Antibody Fv variants against a rhodanese domain-containing protein

The target is a rhodanese domain-containing protein from Campylobacterota: MFLKDEWTQEELFRNKKILEKEGIKVVVIDTILKPLETIETITYNPYEMNNYPKNTVFVFYCDTGKTTKERIGYYRKKFPNYKCVSLKGGRAYFRPNFQLSDDE

The starting antibody Fv is: VH: QITLKESGPTLVKPTQTLTLTCTFSGFSVSTPGLVLSWIRQPPGKALEWLALITAKDLKINNPSLKSRLTVTKDTSKNQVVLTMTNMDPVDTATYYCARSYGDSGFDYWGQGTLVTVSS VL: DIQMTQSPSSLSTSVGDRVTITCRASQGIGFGLAWYQQKPGKAPKLLIYEASELQSGVASRFSGSGSGTDFTFTISSLQPEDVATYFCQQTADTPLTFGQGTKLEIK

Predicted starting complex, target first:
Amino acid sequence: MFLKDEWTQEELFRNKKILEKEGIKVVVIDTILKPLETIETITYNPYEMNNYPKNTVFVFYCDTGKTTKERIGYYRKKFPNYKCVSLKGGRAYFRPNFQLSDDE
Amino acid sequence: QITLKESGPTLVKPTQTLTLTCTFSGFSVSTPGLVLSWIRQPPGKALEWLALITAKDLKINNPSLKSRLTVTKDTSKNQVVLTMTNMDPVDTATYYCARSYGDSGFDYWGQGTLVTVSS
Amino acid sequence: DIQMTQSPSSLSTSVGDRVTITCRASQGIGFGLAWYQQKPGKAPKLLIYEASELQSGVASRFSGSGSGTDFTFTISSLQPEDVATYFCQQTADTPLTFGQGTKLEIK
């Protein structure tokens, strides 16, 4: 289910692959001004974020995932036309060398 | 090391157009996530947010003033310009430029410039 | 527009006392609230953002709490240099709006 409060890094990579094949954007949002190394990130800016296509999925991260998890309800109210999810573990637990296993 | 400075006229007559420039040092107006705002404070009164412009040139004006306000950005000069038409004595205020990171509050402000509107 | 209502409008107290200022939003703003200090003739200074986050370089005696519509700003032990006007600002929606301020004095 894509509407969970949190995605793990594996869920992020898997769901982004699935959703983008269906034409749905998944955008990783940097709330701490510290980009992730191996995935494109967009700096948090609610004014610019409202210009993404409707039903875009925003995946928010912070240092450890705690703050963005606590604020997921706030993000959903602020971005009602979008799906909002927190990245579990945040930047601190993000593995730059992660690769999805091929499990068709 | 981060500074913002407002410049422009300090005395304006009613009906004239006010043009204020904010010059930034120590950061780029194109920095991703930054929002540049104009804010005014009439003497002894609350602050009033006027307008913002984002790094990607999205512009939002206060609806109470939106037909009077134009905000532009010049990346090469590291400047943001406010134009406000049809000035009136009630527009007398100190005008500030300020920056925020997204919607997280204004962490740096210019010193402000008092603009007096009188005949 | 989201109206911000501060209380009290002015406050006179003694050095070392605990100071509490409240701010109420006319509708829910989540954590989208900032607190500022302004001294006469000066630009505002950001103290607290996102309701409770202390801005870098700000003394630890300043704090904020709350979410939704009701917010509190606290100075744990008032110092002479804290004489100023304090005001809140909602950051949740445009137009961005400010409280009218609380003038803090030392008696």
């Amino acid at each position: 289910m894509f509407l969970k409060d949190e995605w793990t890094q594996e869920e992020l990579f898997r769901n982004k692959k699935i959703l983008e094949k269906e034409g749905i954007k998944v955008v990783v949002i940097d709330t701490i001004l510290k980009p992730l190394e191996t995935i494109e990130t967009i700096t948090y800016n609610p004014y610019e974020m409202n210009n993404y296509p409707k039903n875009t999925v925003f995946v928010f991260y912070c240092d450890t995932g705690k703050t963005t998890k606590e604020r997921i309800g706030y993000y959903r109210k602020k971005f009602p036309n979008y799906k909002c999810v927190s990245l579990k573990g945040g930047r601190a637990y993000f593995r730059p060398n992660f690769q999805l296993s091929d499990d068709e | 090391q981060i500074t913002l400075k407002e410049s422009g006229p300090t005395l304006v007559k009613p009906t004239q157009t006010l043009t204020l420039t904010c010059t930034f040092s120590g950061f780029s107006v194109s920095t991703p996530g930054l929002v540049l705002s104009w804010i005014r404070q009439p003497p002894g009164k609350a602050l009033e947010w006027l307008a913002l412009i984002t790094a990607k040139d999205l512009k939002i004006n206060n609806p109470s003033l939106k037909s009077r306000l134009t905000v532009t950005k010049d990346t090469s000069k590291n400047q943001v310009v406010l134009t406000m038409t049809n000035m009136d004595p009630v527009d007398t205020a100190t005008y500030y430029c300020a920056r925020s990171y997204g919607d997280s509050g204004f962490d740096y402000w210019g010193q402000g410039t008092l603009v007096t509107v009188s005949s | 527009d989201i109206q911000m209502t501060q209380s009290p409008s002015s406050l006179s107290t003694s050095v070392g006392d605990r100071v509490t200022i409240t701010c109420r939003a006319s509708q829910g703003i989540g954590f989208g609230l900032a607190w500022y200090q302004q001294k006469p003739g000066k630009a505002p200074k950001l103290l607290i953002y996102e309701a409770s986050e202390l801005q870098s370089g700000v003394a630890s005696r300043f704090s904020g709490s709350g979410s939704g519509t009701d917010f509190t700003f606290t100075i744990s032990s008032l110092q002479p240099e804290d004489v100023a006007t304090y005001f809140c600002q909602q950051t949740a929606d445009t137009p961005l709006t400010f409280g009218q301020g609380t003038k803090l004095e030392i008696k």

All structures and binding effects described here come from computation rather than measurement.

How does a mutant with VH V35L and G102A bind compared with the starting design, our template? It is predicted to bind more weakly. In the template, VH Val35 in CDR-H1 packs against target Tyr47, while VH Gly102 in CDR-H3 skims target residues Tyr44 to Tyr47. Larger side chains may crowd this region, but the mutant cannot be placed reliably, and neither substitution can be blamed alone.

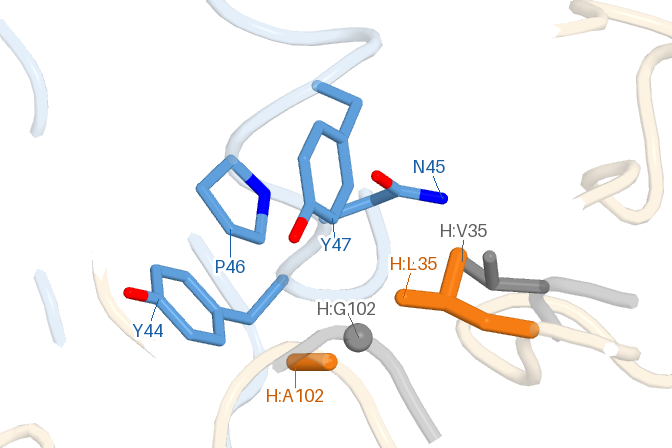
VH G102A and V35L beside target Tyr44, Asn45, Pro46 and Tyr47, with old side chains gray, new ones orange and target residues blue. These views use one predicted model apiece and draw its polar contacts as dashes; the text follows the consensus of the predictions, so the two can differ.

Is there any reason to worry about VH T54Y? Yes, binding is predicted to worsen greatly. VH Thr54 in CDR-H2 rests against target Tyr47 and Glu48 and hydrogen-bonds to the latter. The mutant has no dependable bound structure, but a tyrosine ring is probably too large to put its hydroxyl in the same place.

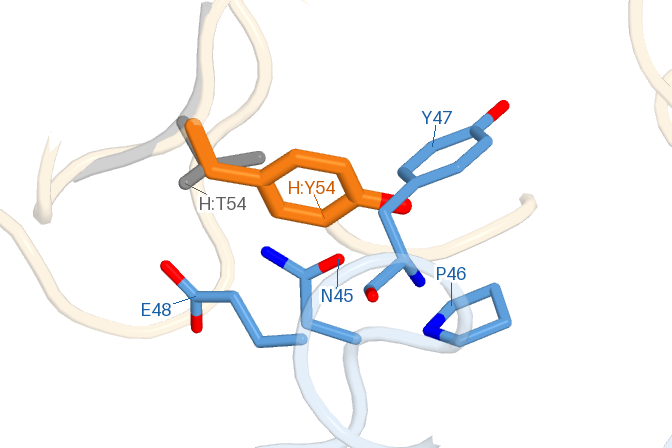
VH T54Y, laid onto the template's pose, with target Asn45, Pro46, Tyr47 and Glu48.

Does VH A55V weaken or strengthen the grip on the target? Neither, the modeled grip is essentially unchanged. Both alanine and valine only graze target Glu48 from CDR-H2, so the added carbons seem to find little to do. VH Thr54 stops packing on target Tyr47 at no evident cost. The template keeps alanine.

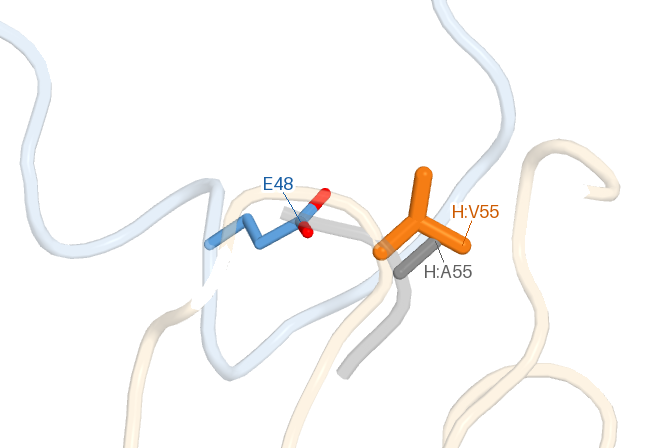
VH A55V beside target Glu48.

True or false: a mutant with VL F31Q and A92E would outperform the template? False, the two are predicted to tie. VL Phe31 in CDR-L1 brushes target Arg71 and Tyr74, and glutamine brushes only Tyr74. In CDR-L3, the backbone hydrogen bond from VL Ala92 to target Lys78 gives way to a glutamate salt bridge. Meanwhile, VH Asp103 lets go of target Tyr44 and packs on Tyr47. Gains and losses may cancel, and neither substitution is kept.

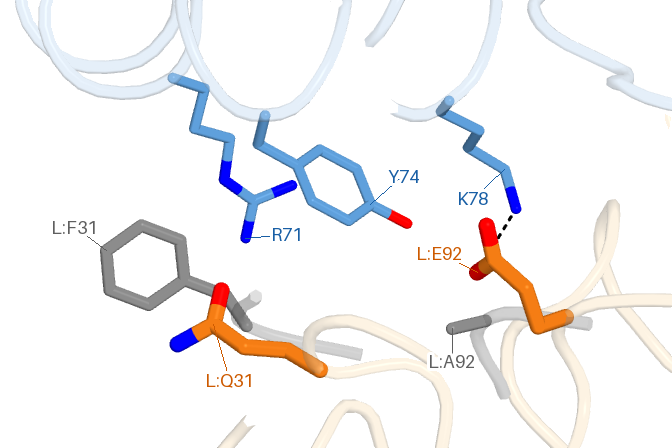
VL A92E and F31Q with target Arg71, Tyr74 and Lys78.

Do VL I29L and T91D together favor binding or disfavor it? They are predicted to disfavor it. VL Ile29 in CDR-L1 makes only glancing contact with target Tyr74, as does VL Thr91 in CDR-L3 with target Lys78. An aspartate near a lysine looks attractive, yet the mutant finds no convincing binding mode, and the contacts do not explain why.

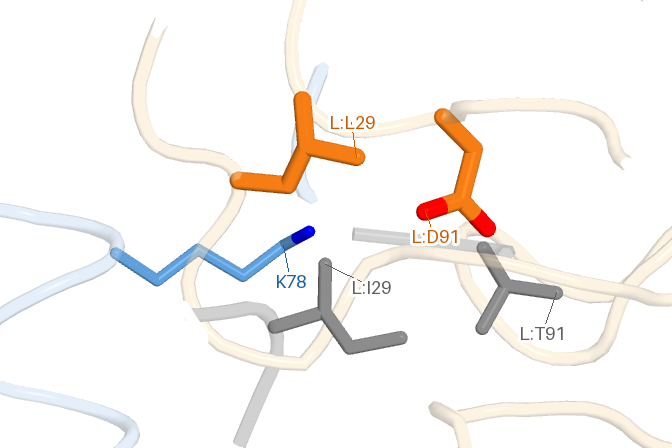
VL T91D and I29L with target Lys78.

Is VH Y101A a gain, a loss or a wash? It is a predicted loss. VH Tyr101 in CDR-H3 packs against target Leu33. The mutant's placement is uncertain, but alanine is presumably too short to cover that hydrophobic side chain as the ring does.

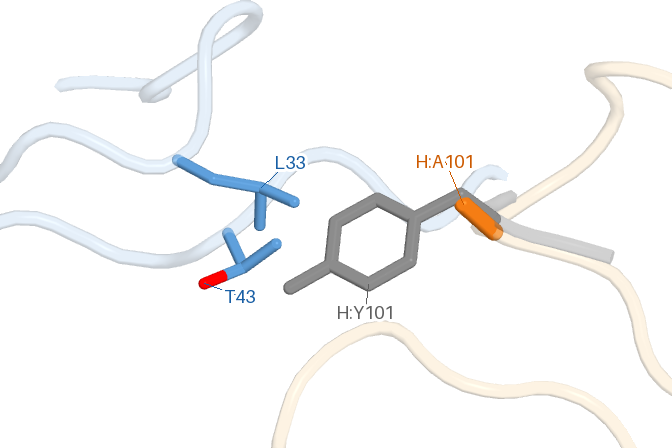
VH Y101A with target Leu33 and Thr43.

How does VL I29L alone compare with the template? It is expected to bind about as well, and it is not adopted. Leucine skirts target Tyr74 just as isoleucine does. VH Thr54 loses its packing on target Tyr47, and VH Asp103 its hold on target Tyr44, with little consequence. This points to VL T91D as the trouble in the earlier pair, perhaps because a partly buried charge is costly.

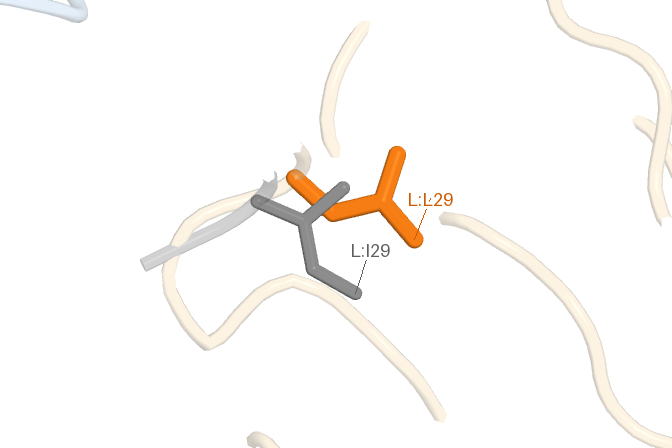
VL I29L, with no target residue near enough to draw.

Should we worry about binding with VH L52T? Yes, it is predicted to fall sharply. VH Leu52 in CDR-H2 lies against target Tyr47, and with threonine no trustworthy complex emerges. A shorter, more polar side chain probably leaves the ring without its hydrophobic support.

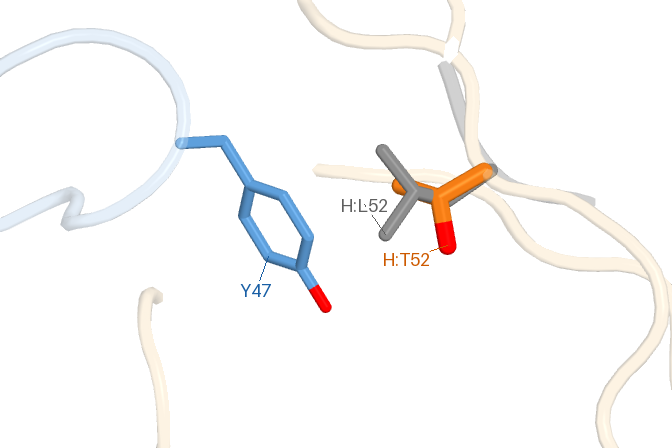
VH L52T beside target Tyr47.

Would VH D103E loosen or tighten the hold? Neither, the computed hold is about the same. VH Asp103 in CDR-H3 hydrogen-bonds to target Tyr44, packs on Tyr44 and Pro46, and forms a salt bridge with Lys78. The longer glutamate keeps all this, adding a hydrogen bond to target Tyr74 and packing on Tyr74 and Lys78. Its greater flexibility may offset the extra contacts. Aspartate stays.

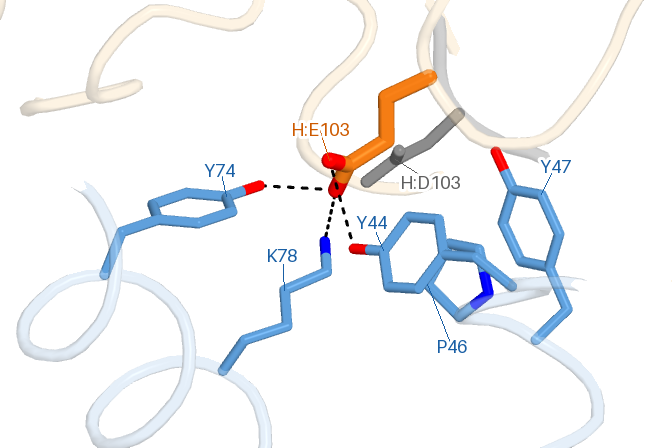
VH D103E among target Tyr44, Pro46, Tyr47, Tyr74 and Lys78.

True or false: VL T94D would beat the template? False, it is predicted to fall far short. VL Thr94 in CDR-L3 packs on target Tyr47, whereas the mutant cannot be positioned with confidence. Aspartate lacks threonine's methyl group and brings a charge that probably sits poorly against the ring.

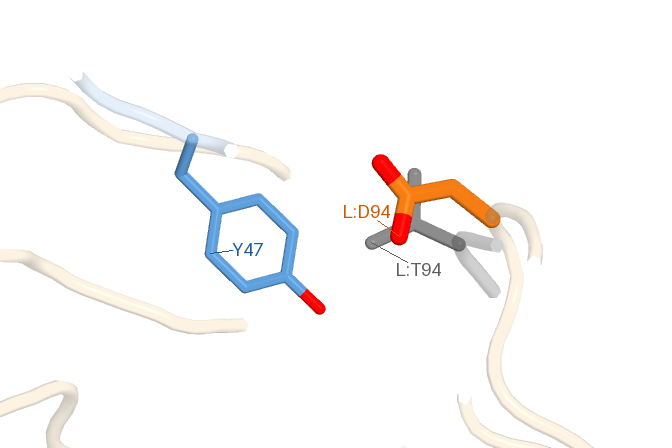
VL T94D beside target Tyr47.

Does VL L96W help binding or hinder it? It is predicted to hinder it severely. VL Leu96 in CDR-L3 only just reaches target Tyr47, but light contact need not mean spare room. The mutant yields no reliable complex, plausibly because tryptophan takes space that the target's ring needs.

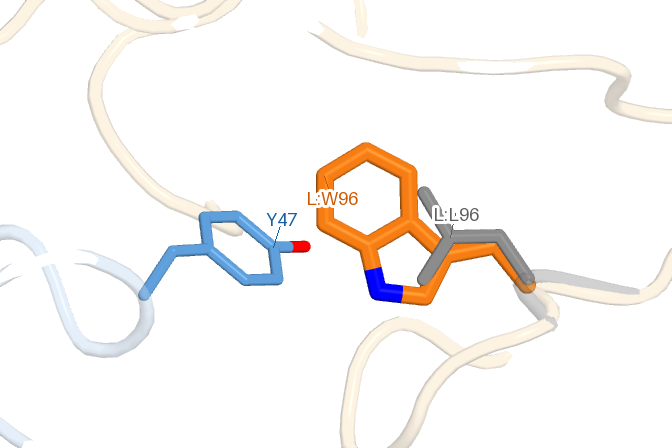
VL L96W, laid onto the template's pose, with target Tyr47.

What about VH L58V: gain, loss or wash? It is a large predicted gain, and this mutant becomes the template. VH Leu58 in CDR-H2 packs on target Tyr47, while valine packs on target Glu48 instead. VL Glu50 also stops packing on target Arg71. The shorter side chain may let the loop settle more comfortably against this helix, though the contacts hardly explain so large an effect.

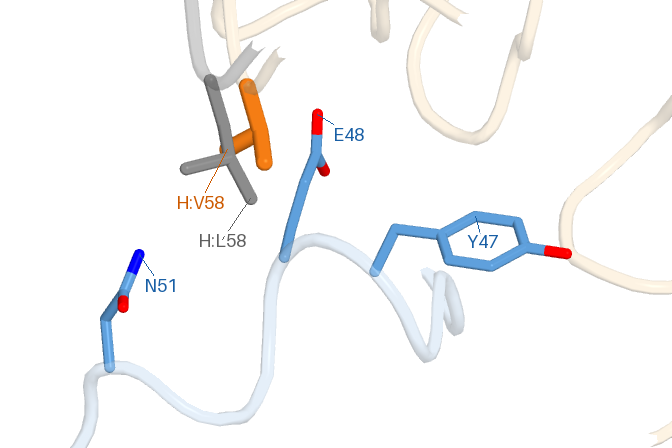
VH L58V with target Tyr47, Glu48 and Asn51.

How does a mutant with VH L52V and K56D bind relative to the new template? It is predicted to bind far more weakly. VH Leu52 supports target Tyr47, and VH Lys56, also in CDR-H2, packs on target Glu48 and makes a backbone hydrogen bond to it. Valine may fall short of the ring, and aspartate may repel the glutamate. The mutant's binding mode is unresolved, and the two effects cannot be separated.

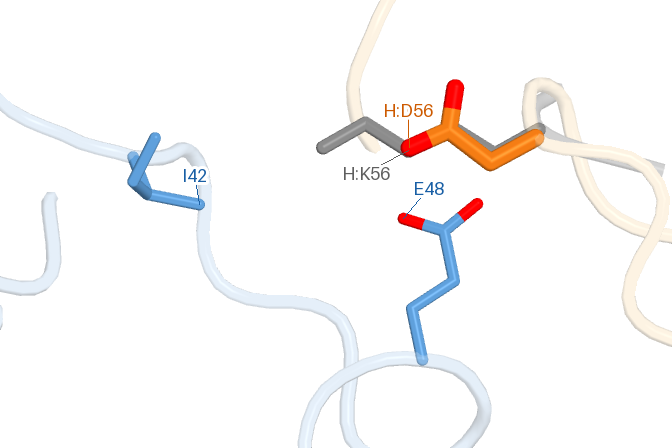
VH K56D with target Ile42 and Glu48.

Is there any reason to worry about VL G32V? No, it is predicted to enhance binding, and it joins the template. VL Gly32 in CDR-L1 has no consistent contact with the target, whereas valine packs on target Tyr74, probably filling a gap beside the ring. The salt bridge to target Lys78 also passes from VH Asp103 to VL Asp93.

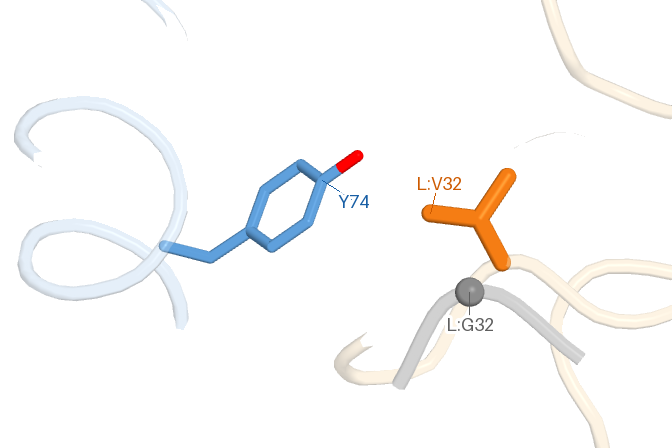
VL G32V beside target Tyr74.

Does VL F31E weaken or strengthen the grip? It greatly weakens the modeled grip. In this template VL Phe31 packs on target Arg71 and Tyr74. Glutamate gives that up and puts a negative charge near target Glu70, and VL Asp93 loses its bridge to target Lys78. Lost packing and repulsion likely outweigh a new hydrogen bond between VH Asp103 and target Tyr74. The glutamine tolerated here earlier is uncharged, comes with another substitution, and replaces a ring making only light contact.

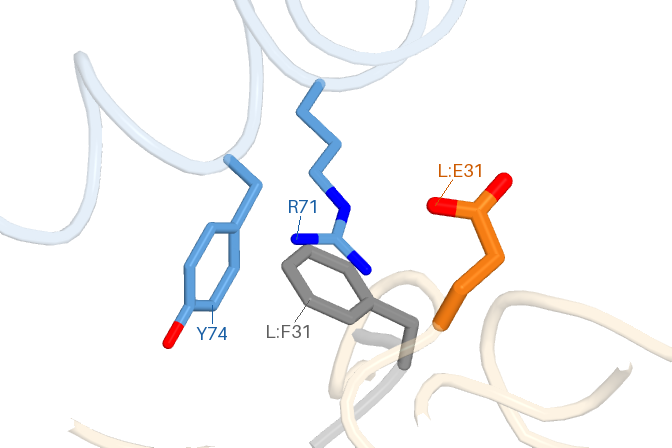
VL F31E with target Arg71 and Tyr74.

True or false: VH L52Y with D103P would outperform the template? False, it is expected to underperform badly. VH Leu52 sits against target Tyr47 and VH Asp103 against target Pro46, while the mutant has no credible bound arrangement. Tyrosine could crowd the target's ring, and proline could distort CDR-H3. Either or both may be responsible.

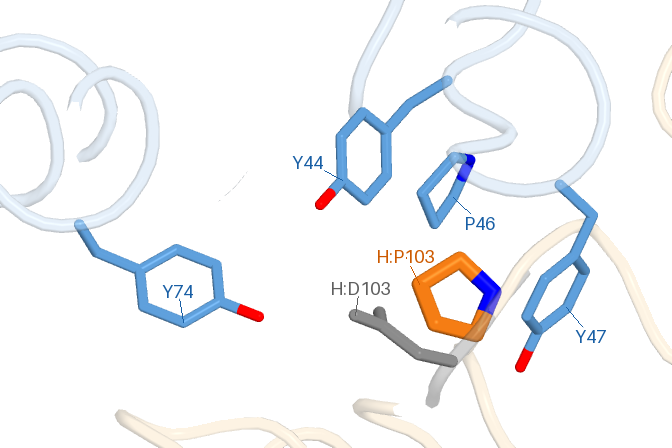
VH D103P with target Tyr44, Pro46, Tyr47 and Tyr74.

Do VL G30Y and T91S together favor binding or disfavor it? They are predicted to favor it, and both are kept. VL Gly30 in CDR-L1 scarcely meets target Tyr74, but tyrosine lies across Gly73, Tyr74 and Lys77 of the target helix. VL Ser91 brushes target Tyr47, as threonine does, and also Tyr74. VH Asp103 gains a hydrogen bond to target Tyr74, while VL Asp93 loses its bridge to target Lys78. Broader coverage of the helix is a plausible explanation, though the credit belongs to the pair.

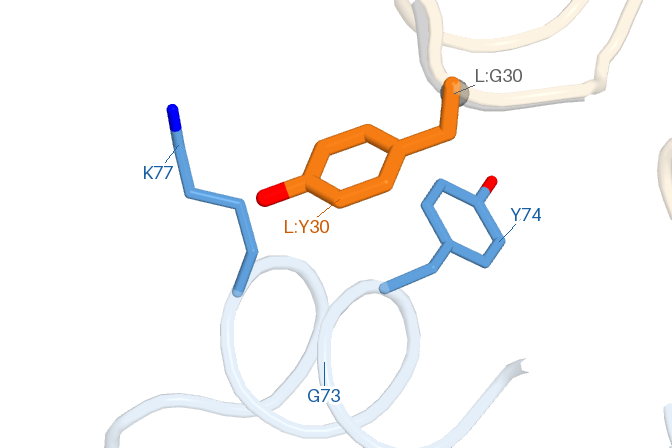
VL G30Y with target Gly73, Tyr74 and Lys77.

The best design overall carries VH L58V and VL G30Y, G32V and T91S. Its interface is modeled with confidence, and it is predicted to bind far better than the starting design.

Its sequence is: VH: QITLKESGPTLVKPTQTLTLTCTFSGFSVSTPGLVLSWIRQPPGKALEWLALITAKDVKINNPSLKSRLTVTKDTSKNQVVLTMTNMDPVDTATYYCARSYGDSGFDYWGQGTLVTVSS VL: DIQMTQSPSSLSTSVGDRVTITCRASQGIYFVLAWYQQKPGKAPKLLIYEASELQSGVASRFSGSGSGTDFTFTISSLQPEDVATYFCQQSADTPLTFGQGTKLEIK

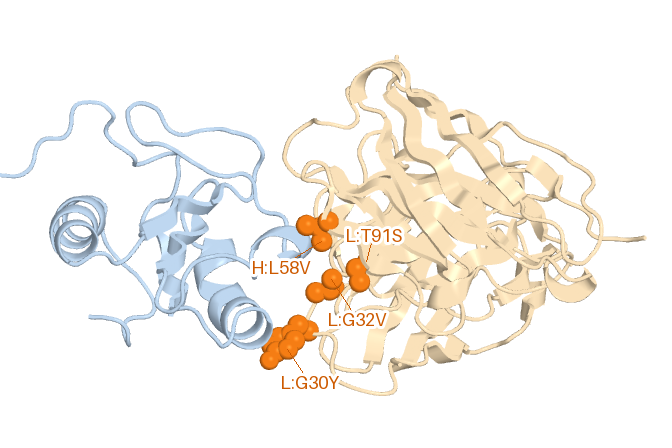
The whole final complex, with the target pale blue, the binder pale orange and side chains that differ from the start as orange spheres.

What, then, does this target want? Around target Tyr47 and Glu48, the predictions favor modest, closely fitted side chains: VH Val35 and Leu52 against the ring, and VH Thr54, Lys56 and Val58 against the glutamate, which also takes hydrogen bonds from CDR-H2. The backbone of VH Gly33 and Leu34 holds target Asn45, and the aromatic VH Tyr101 covers target Leu33. Either aspartate or glutamate at VH position 103 can hydrogen-bond to target Tyr44 and Tyr74.

Along the helix bearing target Tyr74, the predictions favor aromatic and hydrophobic coverage from VL Tyr30, Phe31 and Val32. This is flanked by a salt bridge from VL Glu50 to target Arg71 and a backbone hydrogen bond from VL Ala92 to target Lys78, with a small neutral residue at VL position 91. The predictions argue against bulky rings at VH 54 or VL 96, shorter side chains at VH 52 or 101, and acidic ones at VL 31, VL 94 and probably VL 91.